# A nanobody against a DUF2218 domain, loop by loop

## The target and its site

The target was a DUF2218 domain-containing protein from the bacterial family Roseobacteraceae; DUF stands for "domain of unknown function". The binder was a nanobody, a single antibody domain that meets its target mainly through three loops, CDR1, CDR2 and CDR3. Everything said here about structure or binding was computed by a structure prediction model, and no assay has tested it.

Target sequence: MFTSTAKFTTQRASGYLQQLCKHFAHKIEVQFDATSGLITFPFGQCVLAAEDGVLEFTVSGETQADLTQTRRVIASHFERFAFREHPKLDWQPVVSA

Starting nanobody sequence: DVQLQESGGGSVQAGGSLTLSCTASGLDPSLYDMGWYRQAPGKERELIATIYSEGKIGYKDSVQGRFIITRDNTGDNTKSTVTLQMNRLKPEDTAVYYCNTLALLSDIETWGQGTRVTVSS

The predicted pose of the binder on its target:
């Protein structure tokens, strides 16, 4: 199991969390509320948290390739939603369990 | 693989209207977002309108209220056509306009060849 985390500071943290979760929910399993989310991809997972003006992403995969895929998918779709803020996610080093 | 076919564009006087069209094929339309980017001379390509696979719409502030994006899926759910109706055009809207898709479960994008729009003052 490999994981990686990123944070993005924004006043729209809850709004982006809910928008991103709703976007994926029409095709894959997603659970969310205003402050937390879980997106289950075929290749990995993303846990989202929105608190105190910070949107946090924690992505995981069984292999490094799965982690990379999950990270790329989350980043590309979030960046399209948040394009007005020109987001750049700063991913922490990959952690192995 | 998604294939794109663009049409529309051309020259118009300020205040006029144009319609761009783009048809995507080769993948279930519910599995990709579609949208329009534009690139003005000397500028970077920018996202101006998008319609997501679930139907939600987004616009850049500078086109909000003037441009209308719509999406129609046809051919037994094998093709998706997006239309960008551009109203009250301004010289600042002069650019090459590109149709784009983003796959829902990947970061794969497909780009059209570009369609020139010229708005004269």
């Amino acid at each position: 199991m490999f994981t990686s985390t990123a944070k993005f500071t924004t006043q729209r943290a809850s709004g982006y969390l809910q928008q991103l979760c709703k976007h994926f929910a029409h095709k894959i399993e997603v659970q969310f509320d205003a402050t937390s989310g879980l997106i289950t991809f075929p290749f990995g997972q993303c846990v989202l948290a929105a608190e105190d003006g910070v949107l946090e992403f924690t992505v995981s995969g069984e292999t490094q390739a799965d982690l990379t895929q999950t990270r790329r998918v989350i980043a590309s779709h979030f960046e399209r939603f948040a394009f007005r803020e020109h987001p750049k996610l700063d991913w922490q080093p990959v952690v192995s369990a | 693989d998604v294939q794109l076919q663009e049409s529309g564009g051309g020259s118009v006087q300020a205040g006029g209207s144009l319609t761009l069209s783009c048809t995507a094929s080769g993948l279930d339309p519910s599995l990709y977002d579609m949208g329009w980017y534009r690139q003005a001379p000397g500028k970077e390509r920018e996202l101006i309108a998008t319609i997501y696979s679930e139907g939600k719409i987004g616009y850049k502030d500078s086109v909000q209220g003037r441009f209308i994006i719509t999406r129609d899926n046809t051919g037994d759910n094998t093709k998706s056509t997006v239309t960008l109706q551009m109203n009250r055009l301004k010289p600042e809207d002069t650019a090459v306009y590109y149709c784009n898709t983003l796959a829902l479960l990947s970061d794969i994008e497909t780009w059209g060849q570009g369609t020139r729009v010229t708005v004269s003052s």

Residues are numbered sequentially along each chain, not by an antibody scheme.

The target's site was mostly helical. Its helices supplied Y16, Q19, H23, F24, Q69, R72, V73, S76, H77, R80, F81, F83 and R84, while F41 came from a strand and H26, K27, I28 and F43 from loops. The surface was therefore rich in aromatic rings and positive charge, with no acidic residue among those listed. In the starting nanobody, CDR1 met K27, CDR2 met Q19, H23, H26, R80 and F81, and CDR3 ran from R80 and H77 to F24, I28 and F41. Framework residue D61 formed a salt bridge with target R84.

## The R80 salt bridge and the Q19 edge

E109D, in CDR3, was evaluated first for its effect on binding to the target, and the predicted call was strongly unfavorable. In the parent, E109 formed a salt bridge with target R80. The model could not place the D109 variant with confidence, so its contacts could not be read. Aspartate keeps the negative charge but is shorter, and may reach R80 less well. The parent was kept.

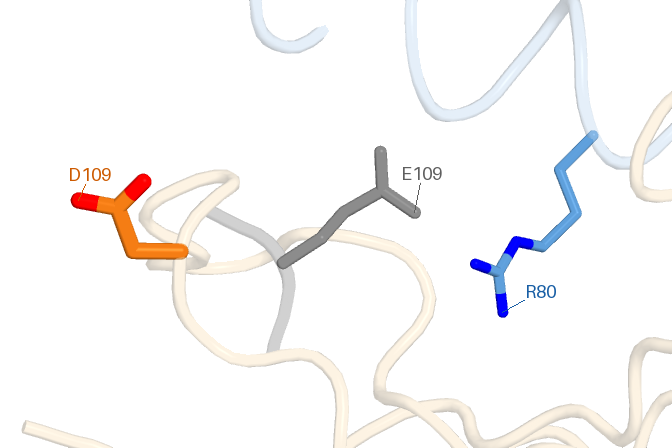
The E109D substitution, with the old side chain in gray, the new one in orange and target residue R80 in blue, the variant being laid onto the earlier design's pose. In every panel, a dashed line is a polar contact in that particular model; the text goes by what most predictions agree on, which may be fewer bonds.

After K56L, in CDR2, the binder was predicted to show a gain in affinity over the parent. Both K56 and L56 packed against target Q19, so the listed contact did not change. One possible reason is that lysine's charge had no acidic partner there, whereas leucine brought none. K56L was carried forward, and L56 became part of the new parent.

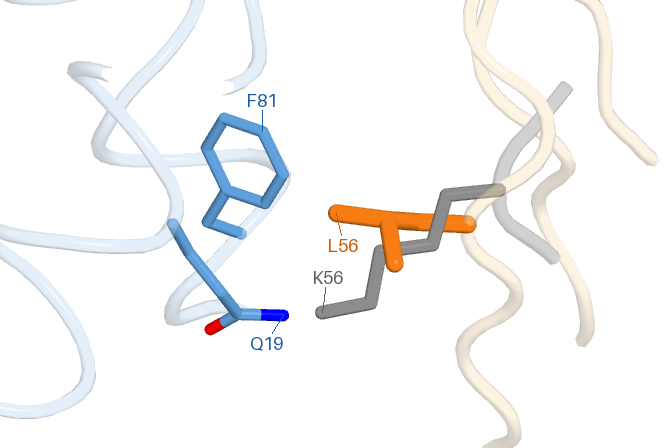
The K56L substitution beside target residues Q19 and F81.

## From H23 to F41

For D33P + L105I + E109I, the model expected binding to fall sharply. In the parent, D33 in CDR1 hydrogen-bonded to target H23, L105 in CDR3 packed against I28 and F41, and E109 held its salt bridge with R80. No reliable pose emerged for the triple variant. Isoleucine has no charge to offer R80, which probably hurt, but the three substitutions were not separated. The parent stayed as it was.

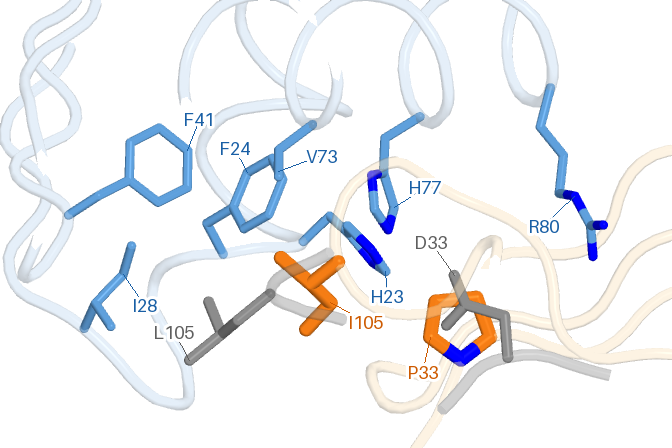
The L105I and D33P substitutions laid onto the earlier design's pose, with target residues H23, F24, I28, F41, V73, H77 and R80.

The predicted effect of G35R + Y52H + L105Y on binding was strongly negative. G35, in CDR1, made only slight contact with target R80. Y52, in CDR2, packed against H23, R80 and F81, and its side chain hydrogen-bonded to the backbone of R80. L105 again covered I28 and F41. The variant's arrangement was too uncertain to show what replaced these contacts. Arginine at 35 would put a positive charge near R80, a plausible source of repulsion, though the blame cannot be divided. The parent was retained.

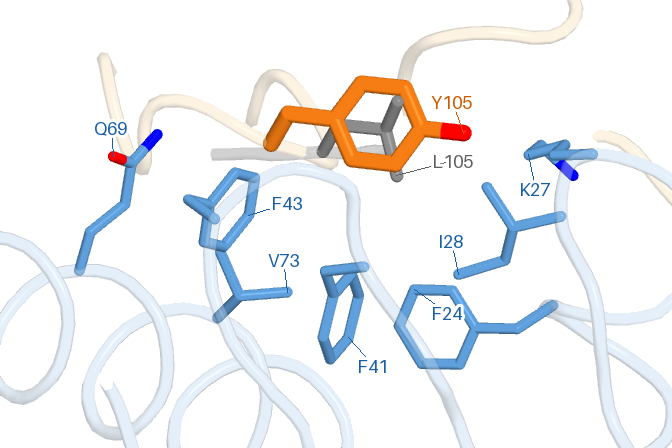
The L105Y substitution near target residues F24, K27, I28, F41, F43, Q69 and V73.

L104K, in CDR3, was evaluated for its effect on binding to the target, and the predicted call was strongly unfavorable. L104 had packed against H23, F24 and K27, while its backbone hydrogen-bonded to H77. The model gave no dependable position for K104. The likely problem was a positive charge placed beside K27 in a spot that had held a greasy side chain. L104 remained in the parent.

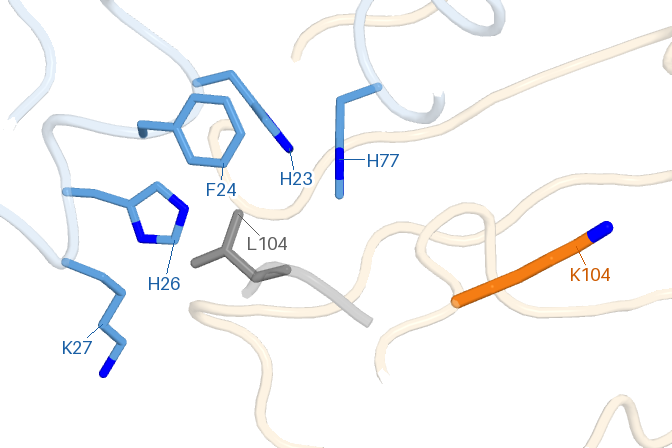
The L104K substitution laid onto the earlier design's pose, with target residues H23, F24, H26, K27 and H77.

## The K27 corner and position 58

After S30N, in CDR1, the binder was predicted to show rough parity in affinity with the parent. S30 had hydrogen-bonded to target K27; N30 packed against K27 instead. Both side chains are small, polar and uncharged, which may be why the exchange mattered little. S30N was not carried forward.

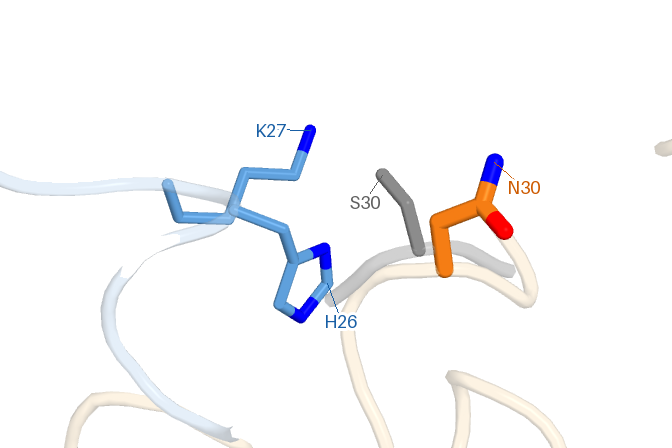
The S30N substitution near target residues H26 and K27.

For G58K, in CDR2, the model expected binding to fall sharply. G58 had only grazed target F83, and K58 could not be located with confidence. Glycine has no side chain, so lysine added both bulk and charge, but the contacts do not show which mattered, or whether either did. The parent kept G58.

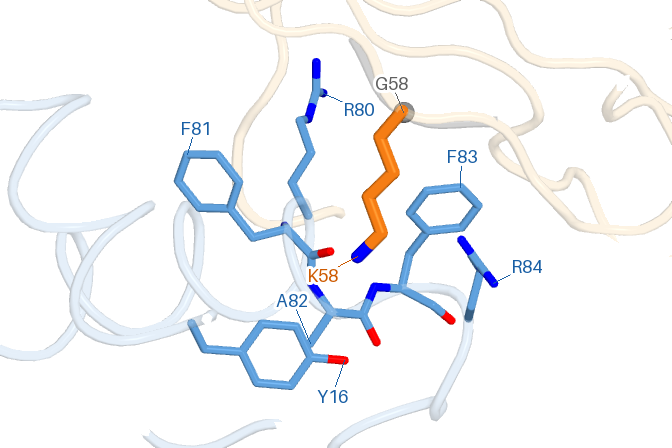
The G58K substitution laid onto the earlier design's pose, with target residues Y16, R80, F81, A82, F83 and R84.

## CDR3 against R72, H77 and R80

The predicted effect of S106H + D107Q on binding was strongly negative. S106 had made light contact with Q69, V73, S76 and H77; H106 kept only light contact with Q69 and V73. D107 had both packed against R72 and formed a salt bridge with it, whereas Q107 only packed. Glutamine is uncharged, so losing the salt bridge is a reasonable suspect, but the pair was not split. Neither substitution entered the parent.

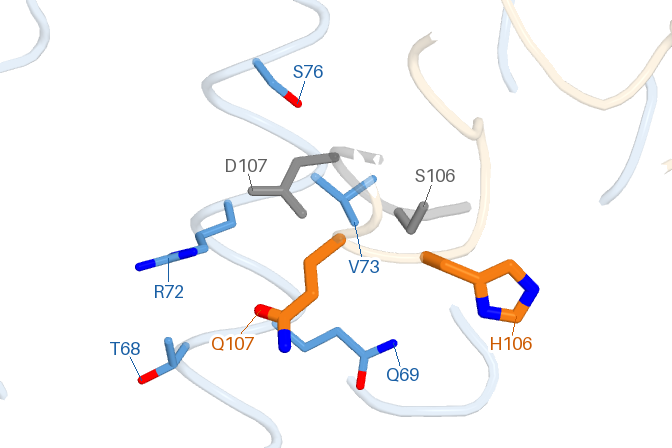
The D107Q and S106H substitutions near target residues T68, Q69, R72, V73 and S76.

L102S was evaluated for its effect on binding to the target, and the predicted call was strongly unfavorable. L102 had packed against S76, H77 and R80, and the model did not settle on a pose for S102. Serine is smaller and more polar, so it probably gave up much of that packing. The parent kept L102.

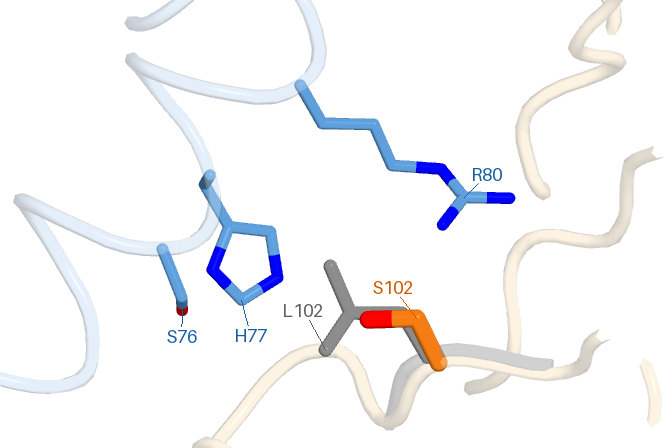
The L102S substitution near target residues S76, H77 and R80.

After S106F, the binder was predicted to show a large loss in affinity relative to the parent. The serine it replaced touched Q69, V73, S76 and H77 only lightly, and F106 had no trustworthy pose. A likely reason is size: a bulky ring may not have fitted where a small side chain sat. S106 stayed.

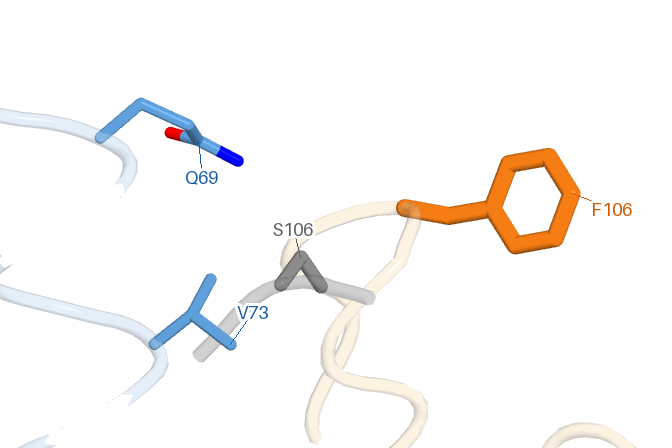
The S106F substitution laid onto the earlier design's pose, with target residues Q69 and V73.

For N100T + L102E, the model expected binding to fall sharply. N100 had hydrogen-bonded to R80, and L102 had packed against S76, H77 and R80. The new contacts could not be resolved. Glutamate could in principle attract R80, but it is a poor substitute for leucine's greasy surface. That fits the separate loss with L102S, although N100T may have contributed. The parent did not change.

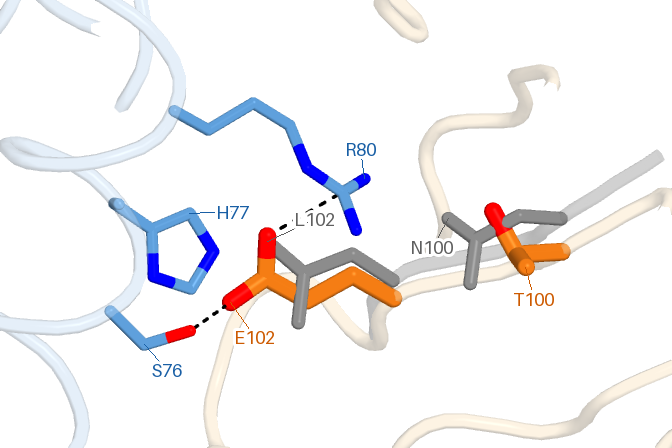
The L102E and N100T substitutions near target residues S76, H77 and R80.

The predicted effect of S106L on binding was strongly negative. The same lightly touching serine was replaced, this time by a branched, greasy side chain, and again the pose was unreliable. Because L106 has no aromatic ring, the result fits a limit on size better than an objection to rings alone. S106 was kept.

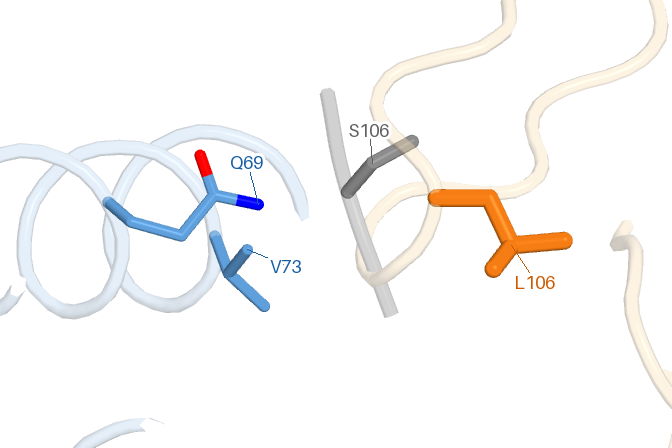
The S106L substitution laid onto the earlier design's pose, with target residues Q69 and V73.

## CDR2 over Q19, H23 and F81

E54D + L56Y was evaluated for its effect on binding to the target, and the predicted call was strongly unfavorable. E54 had hydrogen-bonded to H23 and packed against it, and L56 had packed against Q19. Neither new contact could be read with confidence. Aspartate's shorter side chain may have reached H23 less well, but the tyrosine could equally have been responsible. Both parent residues stayed.

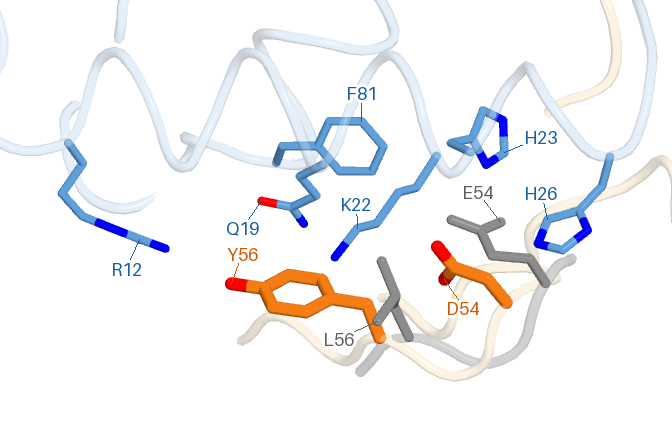
The E54D and L56Y substitutions near target residues R12, Q19, K22, H23, H26 and F81.

After Y52F + G58K, the binder was predicted to show a gain in affinity over the parent. F52 still packed against H23, R80 and F81 but lost tyrosine's hydrogen bond to the backbone of R80. K58 now hydrogen-bonded to Q19 and to the backbone of F81, and packed against F81. Nearby, L56 gained packing on F81 and L105 on F24. The new K58 contacts probably helped, yet G58K alone had been predicted to do badly. Its effect therefore seems to depend on residue 52, and Y52F was never tried alone. Both substitutions were carried into the new parent.

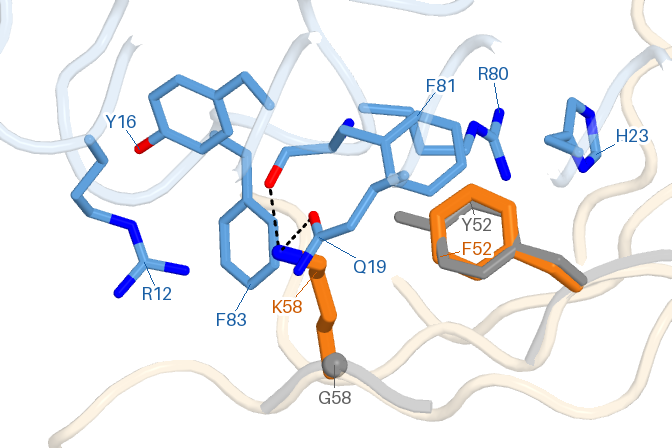
The Y52F and G58K substitutions near target residues R12, Y16, Q19, H23, R80, F81 and F83.

## All three loops together

For S53Q + N100D + L102V, the model expected binding to fall sharply. S53 had barely met H23, whereas Q53 packed against it and hydrogen-bonded to its backbone. D100 exchanged N100's hydrogen bond to R80 for a salt bridge. V102 kept packing on R80 but lost H77. Elsewhere, Y37 lost its hydrogen bond to R80 and T50 its packing there. Valine's smaller side chain may explain the lost H77 contact, but the gains and losses cannot be assigned a share of the result. The parent was unchanged.

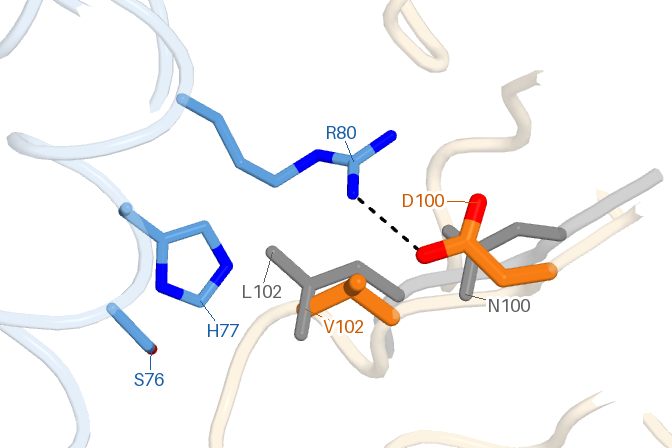
The L102V and N100D substitutions near target residues S76, H77 and R80.

The predicted effect of L31N + L56Y on binding was negative, by a plain margin. L31 had packed against K27, while N31 hydrogen-bonded to it. Y56 kept the packing on F81 and hydrogen-bonded to Q19, but K58 lost its own hydrogen bond to Q19. D33 also lost its hydrogen bond to H23, and T50 its packing on R80. Small packing gains appeared at L47, K58 and L104. The new polar contacts perhaps did not repay those lost, though neither substitution can be singled out. Both were left out of the parent.

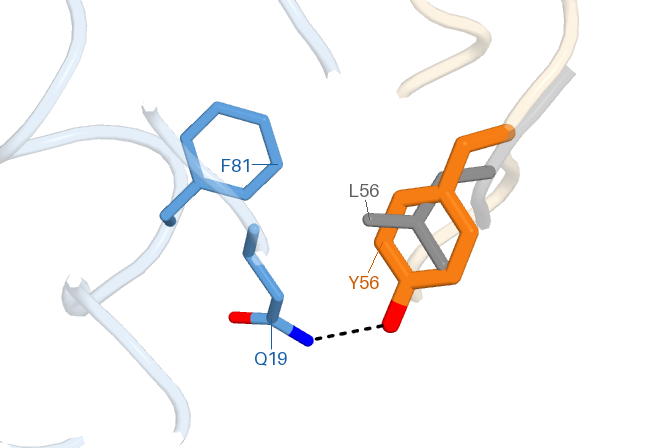
The L56Y substitution near target residues Q19 and F81.

S30N + S53N + A103R was evaluated for its effect on binding to the target, and the predicted call was favorable. N30 only brushed H26 and K27, giving up S30's hydrogen bond to K27. N53 gained a hydrogen bond to H26, where S53 had made slight contact with H23. R103 kept A103's backbone hydrogen bond to H77, with no listed contact from its side chain. Y37 gained packing on R80 as T50 lost it. N53's new polar contact is a plausible contributor, but the three were not separated. All three were carried forward.

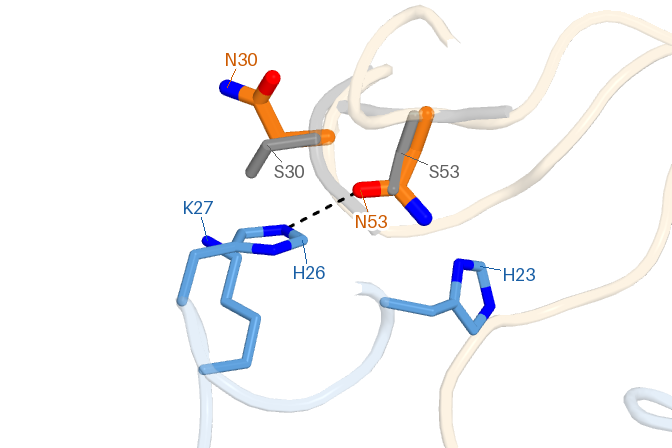
The S53N and S30N substitutions near target residues H23, H26 and K27.

This last variant was the overall best, with predicted binding far stronger than the starting design's. It carried S30N, Y52F, S53N, K56L, G58K and A103R.

Final nanobody sequence: DVQLQESGGGSVQAGGSLTLSCTASGLDPNLYDMGWYRQAPGKERELIATIFNEGLIKYKDSVQGRFIITRDNTGDNTKSTVTLQMNRLKPEDTAVYYCNTLRLLSDIETWGQGTRVTVSS

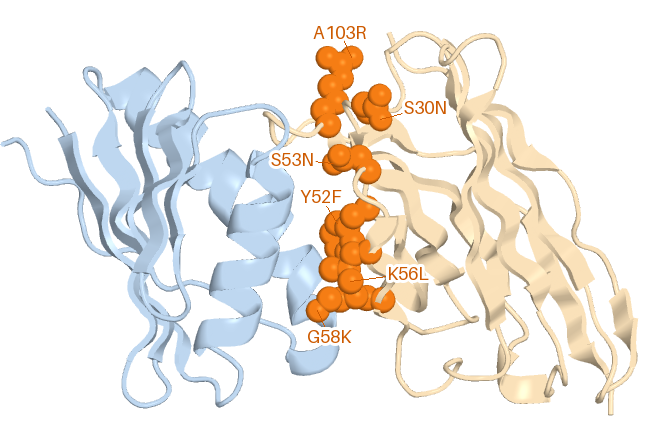
The whole final complex, with the target in pale blue, the binder in pale orange and the side chains that differ from the start as orange spheres.

## What this target wants from a binder

The predictions favor a CDR3 that combines greasy packing with well-placed negative charge. At 102 and 104, leucine was the best choice tried: L102S and L104K each lost heavily alone. Leucine also looks sensible at 105, against F24, I28 and F41, though its replacements were tested only in combinations. Position 106 favors small serine, since phenylalanine and leucine each failed there alone.

For charge, the predictions favor glutamate at 109 to pair with R80; even aspartate was a poor substitute. Aspartate at 107 suits R72, but its replacement was tested only alongside S106H. Framework D61 paired with R84 and was never varied.

In CDR2, an aromatic residue at 52 packs against H23, R80 and F81. Leucine is favored over lysine at 56, and tyrosine there appeared only in losing combinations. Lysine at 58 is favored together with F52, not with Y52. E54 is worth keeping for H23, with less certainty. Asparagine at 53 can reach H26, but its benefit was not isolated from S30N and A103R.

The main things to avoid are bulk at 106, polar or charged replacements for L102 and L104, and a shortened or uncharged side chain at 109. Positive charge is not ruled out everywhere, as K58 and R103 show; its surroundings matter.